Our target is the hydrogenase maturation nickel metallochaperone HypA from Acidobacteriota, and the binder is a 94-residue minibinder.

Target sequence: MHELSIAVSIVDAVCEELQRRGDPRLIAVHLTMGALSGVVKESLLFAYDAACEGTPLAGTQLVIEETPGEEFLVTALEIEDERDAAD
Starting binder: QLLRNYYYYRNRGERREYVRVGKSGNVYVAELYREEGGKRRGLIHLFPNLSSFIEFLRRNLGVSAERLKELYENPSKREEFERLIASIRRRIRQ

Here is the predicted structure of the unmutated complex.
Amino acid sequence: MHELSIAVSIVDAVCEELQRRGDPRLIAVHLTMGALSGVVKESLLFAYDAACEGTPLAGTQLVIEETPGEEFLVTALEIEDERDAAD
Amino acid sequence: QLLRNYYYYRNRGERREYVRVGKSGNVYVAELYREEGGKRRGLIHLFPNLSSFIEFLRRNLGVSAERLKELYENPSKREEFERLIASIRRRIRQ
Repeated sequence: MHELSIAVSIVDAVCEELQRRGDPRLIAVHLTMGALSGVVKESLLFAYDAACEGTPLAGTQLVIEETPGEEFLVTALEIEDERDAAD
Repeated sequence: QLLRNYYYYRNRGERREYVRVGKSGNVYVAELYREEGGKRRGLIHLFPNLSSFIEFLRRNLGVSAERLKELYENPSKREEFERLIASIRRRIRQ
């Protein structure tokens, strides 16, 4: 499935970003998806949930902004962690 | 090679907001943080190229694109960049 391989790539890239930051809690992934990108939104949302199973991203939200163009990229991550008193 | 740029401005007691900018892997990042009561919430904006990153900083921080490019690409000017960011955020919040 085209959307599943895309979703796996998103999950891998997001996990890599989280590792660079000490594995904070992910709240949401923000994605911009163009109408001309060739990706079906509902299929990607389903595939995203499936791709997240067995990863730290299980249960996180994929937030999609649709545009008229060809864009397809992750634009933002919402994270949360505990603030260390020693900072 | 993540560059750290911090600035703080008053935000009613123990709440702190700050921005960190840099590069993470193959993307440029602008990280907006809010800290209160031992918790930190972050919004990490990701940019695929330098030009989109600089434009975001220009629009949201009020500094010319040429100045931002020079400061970001020259490590010896990093402290100047941090002072500039702090100065801009203070003006915006006034």

Nobody has measured binding here: every structure and every effect I describe is computed by a structure prediction model.

## First mutant: V29W + R40H

Two replacements in the binder. Val29, on strand 3, only grazes the target's Arg21. Arg40, on strand 4, pairs backbone to backbone with the target's Asp81 and adds a salt bridge to the same residue.

The mutant is predicted to be strongly deleterious, so both replacements are dropped. Trp29 now lies against Arg21, while His40 keeps the backbone pairing and touches Asp81 and Asp84 without the salt bridge. The contacts don't explain so large a drop, and we can't divide the blame between the two.

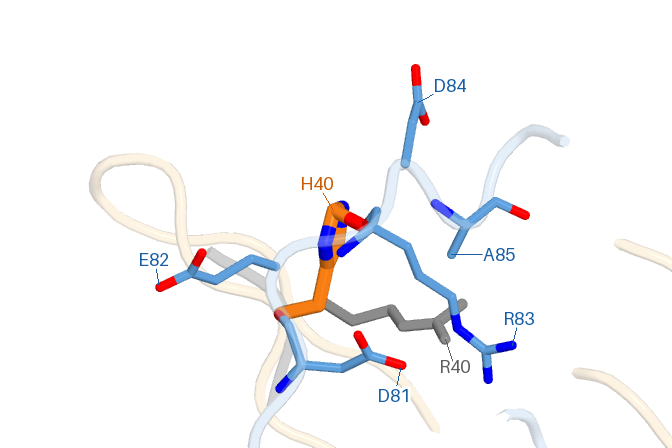
R40H in close-up, with the old side chain gray, the new one orange, and the target's Asp81, Glu82, Arg83, Asp84 and Ala85 blue. Each close-up shows one of several predicted models, with close polar atoms joined by dashes; some don't hold up in repeat predictions, and the text doesn't count them.

## Next mutant: E35Y + P48L

Glu35, on strand 3, rests on the target's Arg83 and forms a salt bridge with it. Pro48, in a loop, sits against the target's Leu73.

Predicted binding is weaker, and the starting design remains the working design. Tyr35 still covers Arg83 and Leu48 still meets Leu73. What goes missing is the charge pairing at Arg83, which may contribute, since tyrosine carries no negative charge.

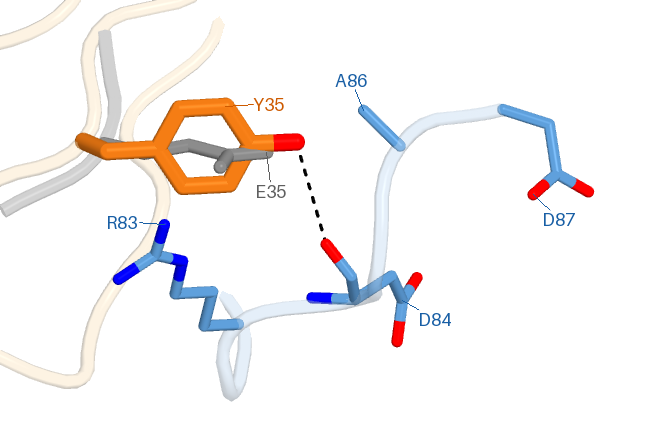
E35Y in close-up, with the target's Arg83, Asp84, Ala86 and Asp87.

## Next mutant: S24D + Y33I

Ser24, on strand 2, hydrogen-bonds to the target's Glu17. Tyr33, on strand 3, has no lasting contact with the target.

This one is also predicted to be deleterious, and neither replacement is kept. Asp24 gains a salt bridge with the target's Arg21, but it gives up the hydrogen bond and puts a second negative charge near Glu17. That repulsion may outweigh the gain. Ile33 does little more than brush Ile79, and the binder's Arg41 loses its contact with the target's Ile27.

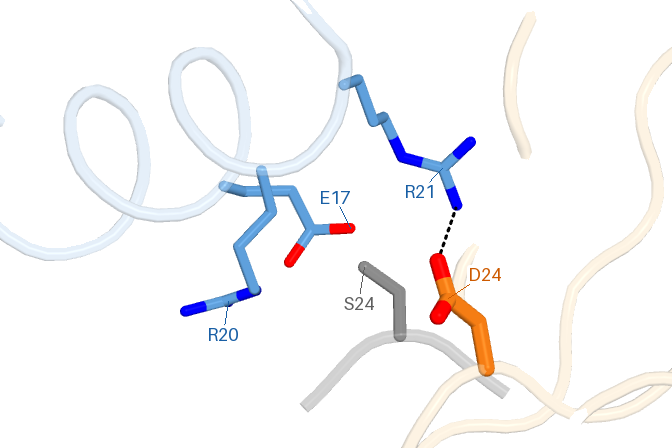
S24D in close-up, with the target's Glu17, Arg20 and Arg21.

## Next mutant: R20Q

The binder's Arg20, on strand 2, sits close to the target's Arg21, positive beside positive. Glutamine removes that charge.

The effect is predicted to be neutral, and Arg20 stays. Gln20 makes no firm contact of its own, so the replacement may relieve some repulsion while offering nothing in return. Elsewhere, the binder's Leu46 settles against the target's Thr75.

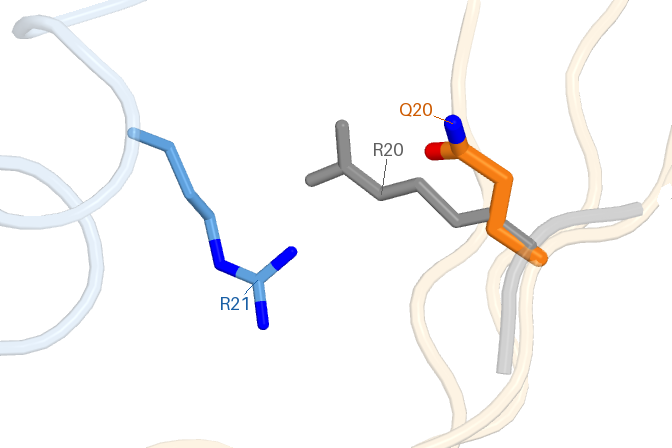
R20Q in close-up, with the target's Arg21.

## Next mutant: V27L

Val27, on strand 3, makes no lasting contact with the target. Leucine is a slightly larger nonpolar side chain.

The mutant is predicted to bind more tightly, and V27L joins the working design. Yet Leu27 gains no firm contact either. The one recorded change is that the binder's Arg20 no longer crowds the target's Arg21, and R20Q, which also ended that crowding, was neutral. The contacts leave this improvement unexplained.

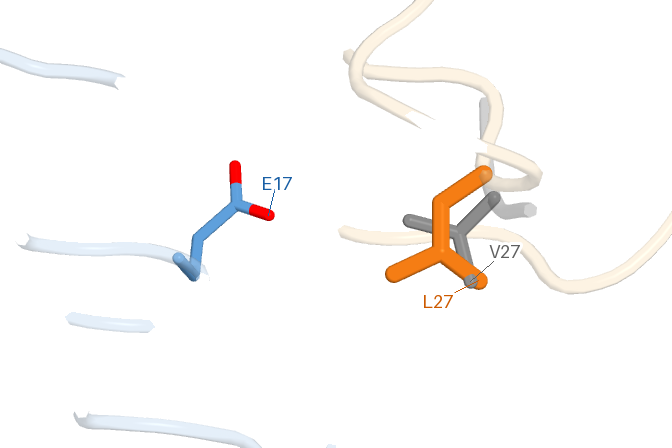
V27L in close-up, with the target's Glu17.

## Next mutant: N5V + A30V

Asn5 is on strand 1 and Ala30 on strand 3. Neither touches the target, and both become valine.

Predicted binding is stronger, and both valines are carried forward. They still don't reach the target, so any benefit is probably indirect; larger nonpolar side chains may help the binder hold its own shape. At the interface, Ser24 gains a hydrogen bond to the target's Arg21, while Arg41 loses its contact with Ile27. We can't say which valine matters more.

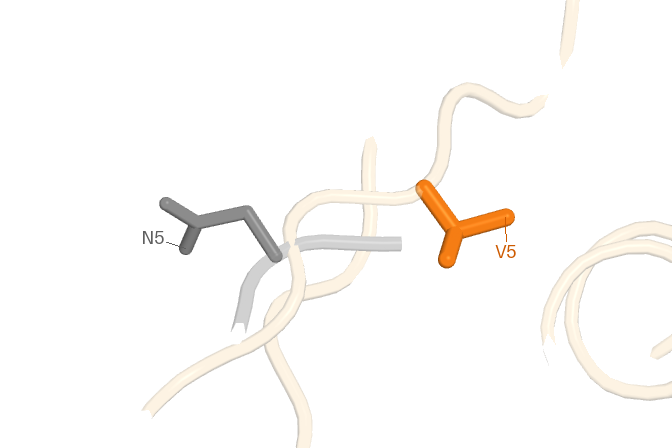
N5V in close-up, with the old binder laid onto the new pose and no target residue near enough to draw.

## Next mutant: L27I

Back to position 27, where Leu27 lightly touches the target's Glu17. Isoleucine is the same size and just as nonpolar.

It is predicted to be neutral, and Leu27 stays. Ile27 makes the same light contact with Glu17, which fits so similar a side chain. The binder's Arg41 also regains the target's Ile27, with no predicted benefit overall.

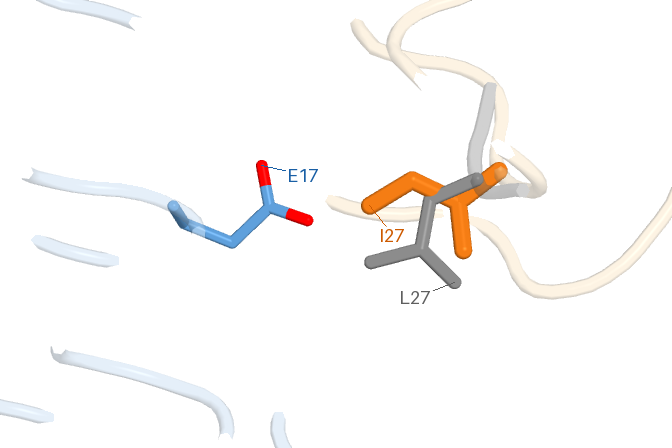
L27I in close-up, with the target's Glu17.

## Next mutant: G25W + Q94G

Gly25, in a loop, just reaches the target's Arg20. Gln94, at the binder's far end, touches nothing on the target.

Together the two are predicted to be neutral, and neither is adopted. Trp25 lies against Arg20, a real gain in contact, and Arg41 again meets Ile27. But Ser24 loses its hydrogen bonds to Glu17 and Arg21, which may cancel the gain. Gly94 remains clear of the target.

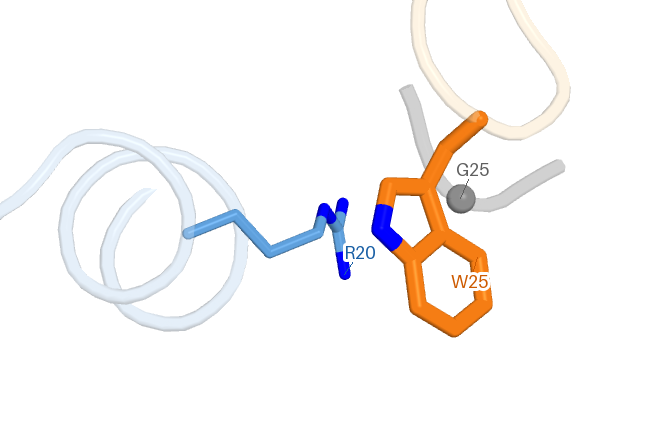
G25W in close-up, with the target's Arg20.

## Next mutant: E31Y

Glu31, on strand 3, forms a salt bridge with the target's Arg21. Tyrosine is bulky, aromatic and uncharged.

This replacement is predicted to be strongly deleterious, and Glu31 stays. Tyr31 leaves Arg21 and lies against the target's Ile79 instead, while the binder's Leu43 picks up Ala76 and Glu78. Those added contacts don't rescue the mutant; losing hold of Arg21 may be the cost.

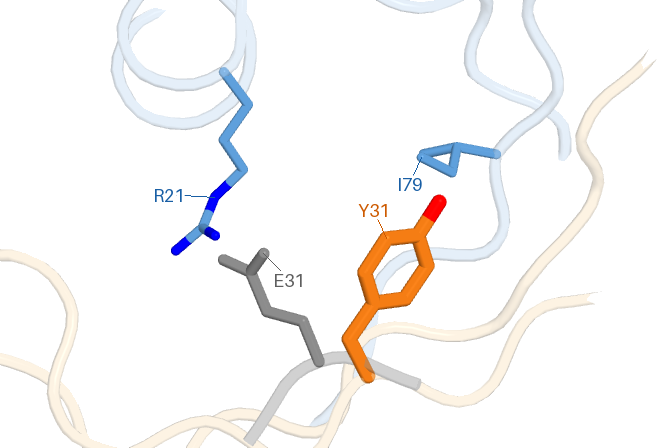
E31Y in close-up, with the target's Arg21 and Ile79.

## Next mutant: E31Q

Same position, gentler change: glutamine is close to glutamate in size but has no charge to pair with Arg21.

The mutant is predicted to bind more weakly, though the drop is smaller than with tyrosine. Glu31 is retained. Gln31 only skims Arg21 and Asp87, so a looser grip on Arg21 is again a plausible reason. Ser24 also loses its hydrogen bond to Glu17, while Arg41 regains Ile27.

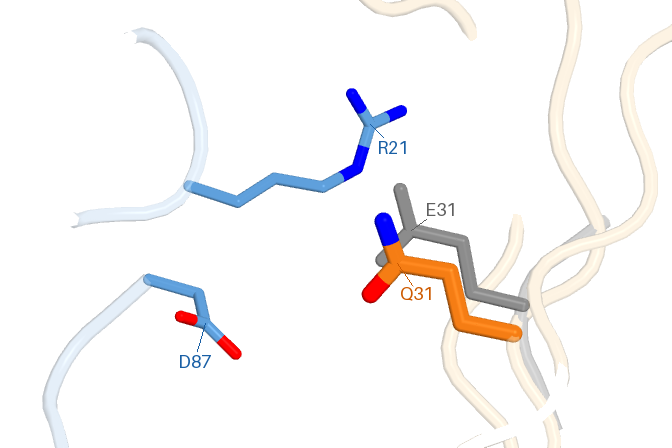
E31Q in close-up, with the target's Arg21 and Asp87.

## Next mutant: R4M + R40N

Arg4, on strand 1, lightly touches the target's Asp87. Arg40 lies against Asp81, with both a salt bridge and the backbone pairing.

The pair is predicted to be neutral, and the working design is unchanged. Met4 loses contact with the target, and Asn40 keeps only the backbone pairing with Asp81. That surviving pairing may be what this position needs most, although a hidden gain from one replacement could mask a loss from the other.

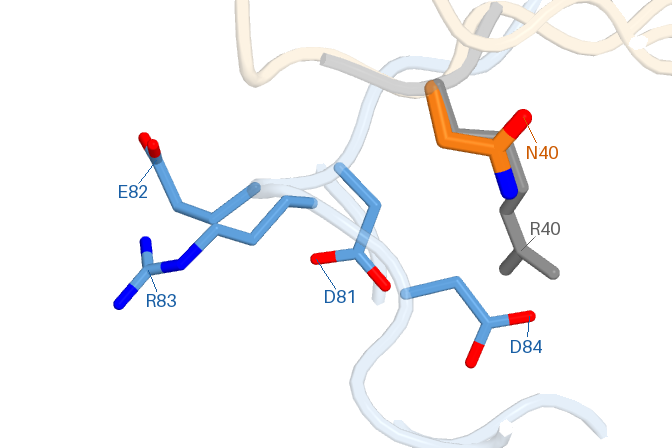
R40N in close-up, with the target's Asp81, Glu82, Arg83 and Asp84.

## Next mutant: K39Y

Lys39, on strand 4, forms a salt bridge with the target's Glu80. Tyrosine gives up the charge for an aromatic ring.

The replacement is predicted to be neutral, and Lys39 stays. Tyr39 spreads light contacts over Glu80, Asp81, Glu82 and Arg83, which may make up for the lost salt bridge.

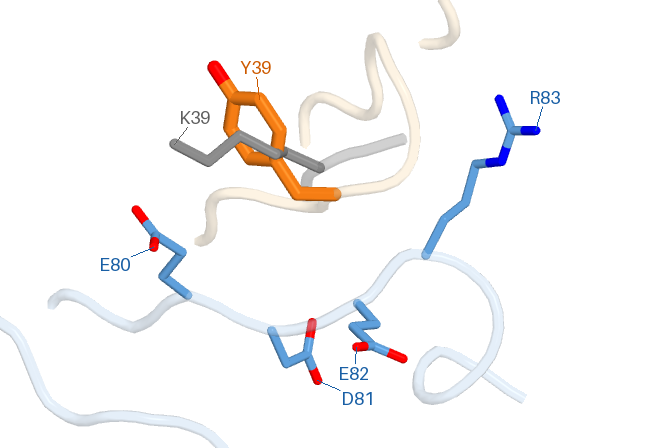
K39Y in close-up, with the target's Glu80, Asp81, Glu82 and Arg83.

## Next mutant: E35K

In the current working design, Glu35 only grazes the target's Ala86; its earlier salt bridge with Arg83 is absent from this pose. Lysine reverses the charge.

Predicted binding doesn't change, and Glu35 is kept. Lys35 has no firm contact with the target. With so light a contact at the outset, there may have been little to lose.

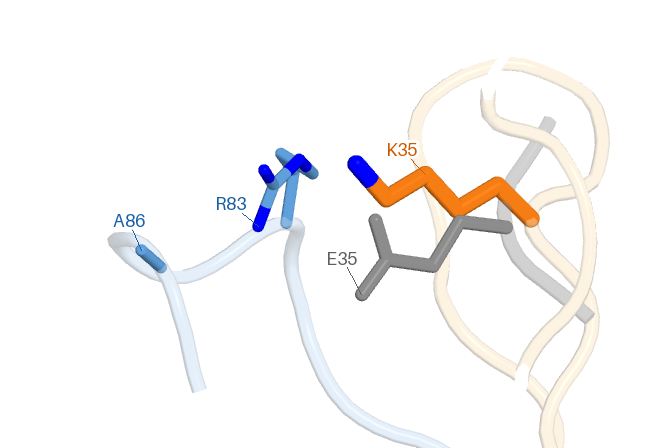
E35K in close-up, with the target's Arg83 and Ala86.

## Next mutant: R10D + E31I

Arg10, in a loop, is clear of the target. Glu31 still has its salt bridge with the target's Arg21, and isoleucine replaces it with a nonpolar side chain.

The mutant is predicted to be beneficial, and both replacements enter the working design. Asp10 still touches nothing, while Ile31 rests against Arg21. So contact with Arg21 survives without the charge, perhaps through the nonpolar part of the arginine. Glu14 also gains a hydrogen bond from its backbone to the target's Arg83, and the binder's Arg20 now reaches Asp87 while again sitting near Arg21. The pair can't be separated.

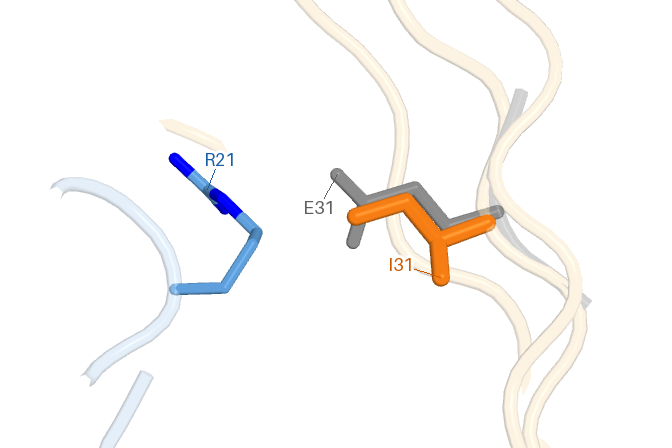
E31I in close-up, with the target's Arg21.

## Next mutant: S24T + G25S

Ser24 hydrogen-bonds to the target's Glu17 and Arg21. Its neighbor Gly25 lightly touches the target's Arg20.

The pair is predicted to be strongly deleterious, and both are rejected. Thr24 merely grazes Arg21, and Ser25 does no more than Gly25 did. Glu14 loses its hydrogen bond to Arg83, and Arg16 loses a salt bridge with Asp84. New contacts from Tyr33 to Ile79 and from Leu43 to Glu78 don't compensate. The lost polar contacts probably matter, but the two replacements share the result.

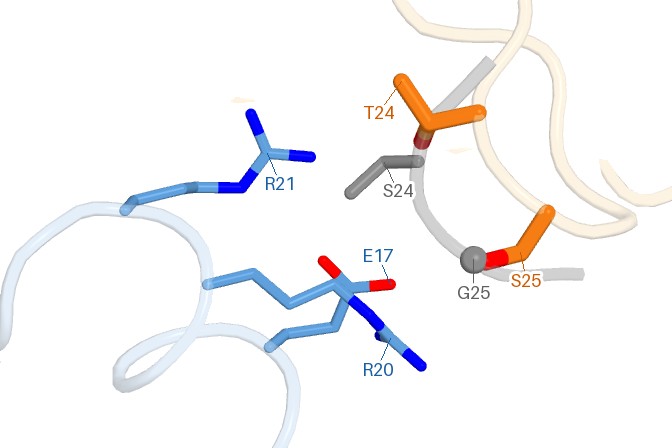
S24T and G25S in close-up, with the target's Glu17, Arg20 and Arg21.

## Next mutant: R41Y + I44L

Both sit on strand 4. Arg41 lies along the target's Ile27 and Glu80. Ile44 covers Arg21, Leu77 and Ile79, and pairs backbone to backbone with Leu77.

The prediction is neutral, and Arg41 and Ile44 stay. Tyr41 has only a slight contact with Ile79. Leu44, equally nonpolar, covers Glu17, Arg21 and Leu77 and keeps the backbone pairing, which may preserve much of the interface. It holds even though Arg20 loses Asp87 and Ser24 loses Glu17.

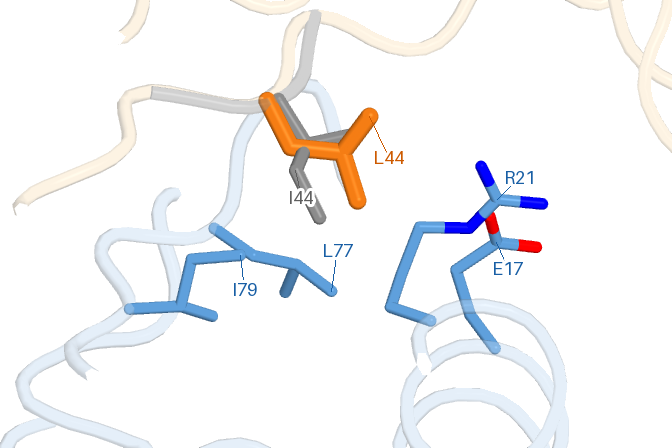
I44L in close-up, with the target's Glu17, Arg21, Leu77 and Ile79.

## Next mutant: K39D + R41K

Lys39 now forms a salt bridge with the target's Glu82, and Arg41 lies along Ile27 and Glu80. One replacement reverses a charge; the other keeps it.

The mutant is predicted to bind far more weakly, and neither replacement is kept. The model can't place it reliably on the target, so there are no new contacts to interpret. Asp39 would put a negative charge near the target's acidic Glu80, Asp81 and Glu82, a likely source of repulsion, but R41K may also contribute.

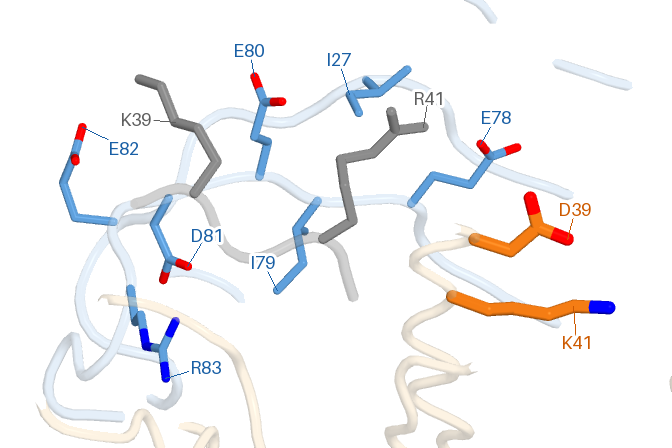
K39D and R41K laid onto the earlier design's pose, with the target's Ile27, Glu78, Ile79, Glu80, Asp81, Glu82 and Arg83.

## Where the working design ends up

The overall best carries N5V, R10D, V27L, A30V and E31I, and is predicted to bind far more tightly than the starting binder.

Final binder: QLLRVYYYYDNRGERREYVRVGKSGNLYVVILYREEGGKRRGLIHLFPNLSSFIEFLRRNLGVSAERLKELYENPSKREEFERLIASIRRRIRQ

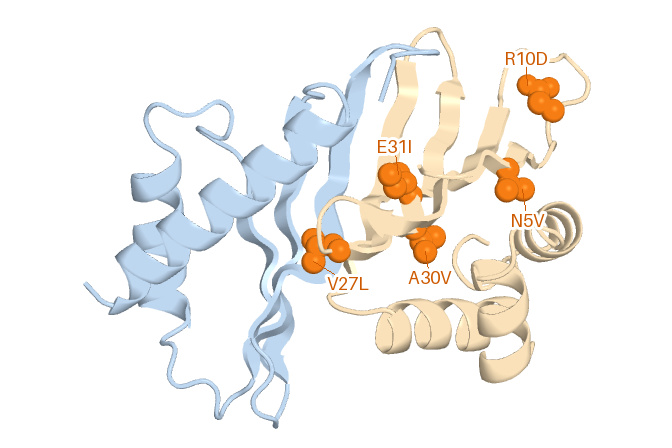
The whole final complex, with the target pale blue, the binder pale orange, and the side chains that differ from the start shown as orange spheres.

## What this target wants from a binder

The predictions favor a strand laid along the target's own strand. Binder residues 38, 40, 42, 44 and 46 pair backbone to backbone with the target's Arg83, Asp81, Ile79, Leu77 and Thr75. Within that strand, position 44 wants a nonpolar side chain; isoleucine is the working choice, and leucine looks tolerable.

Around it, match the charges. The target's acidic stretch, Glu80 to Glu82, suits Lys39; tyrosine is tolerated there, but aspartate is a poor bet, even though it was tested only alongside R41K. Arg40 pairs well with Asp81, yet asparagine was neutral in a pair, so its charge may not be essential. Glu35 suits Arg83 when the two meet, though its value varies with the pose.

At position 31, keep contact with Arg21. Isoleucine is favored, with the caveat that it arrived with R10D; tyrosine and glutamine both look worse. At position 24, keep the small, polar serine, since aspartate and threonine each appeared in weaker pairs.

Finally, look beyond the interface. V27L helps without any firm new contact, and the N5V + A30V pair helps without touching the target at all. More contact isn't automatically better either: Trp25 gained plenty and the prediction didn't move.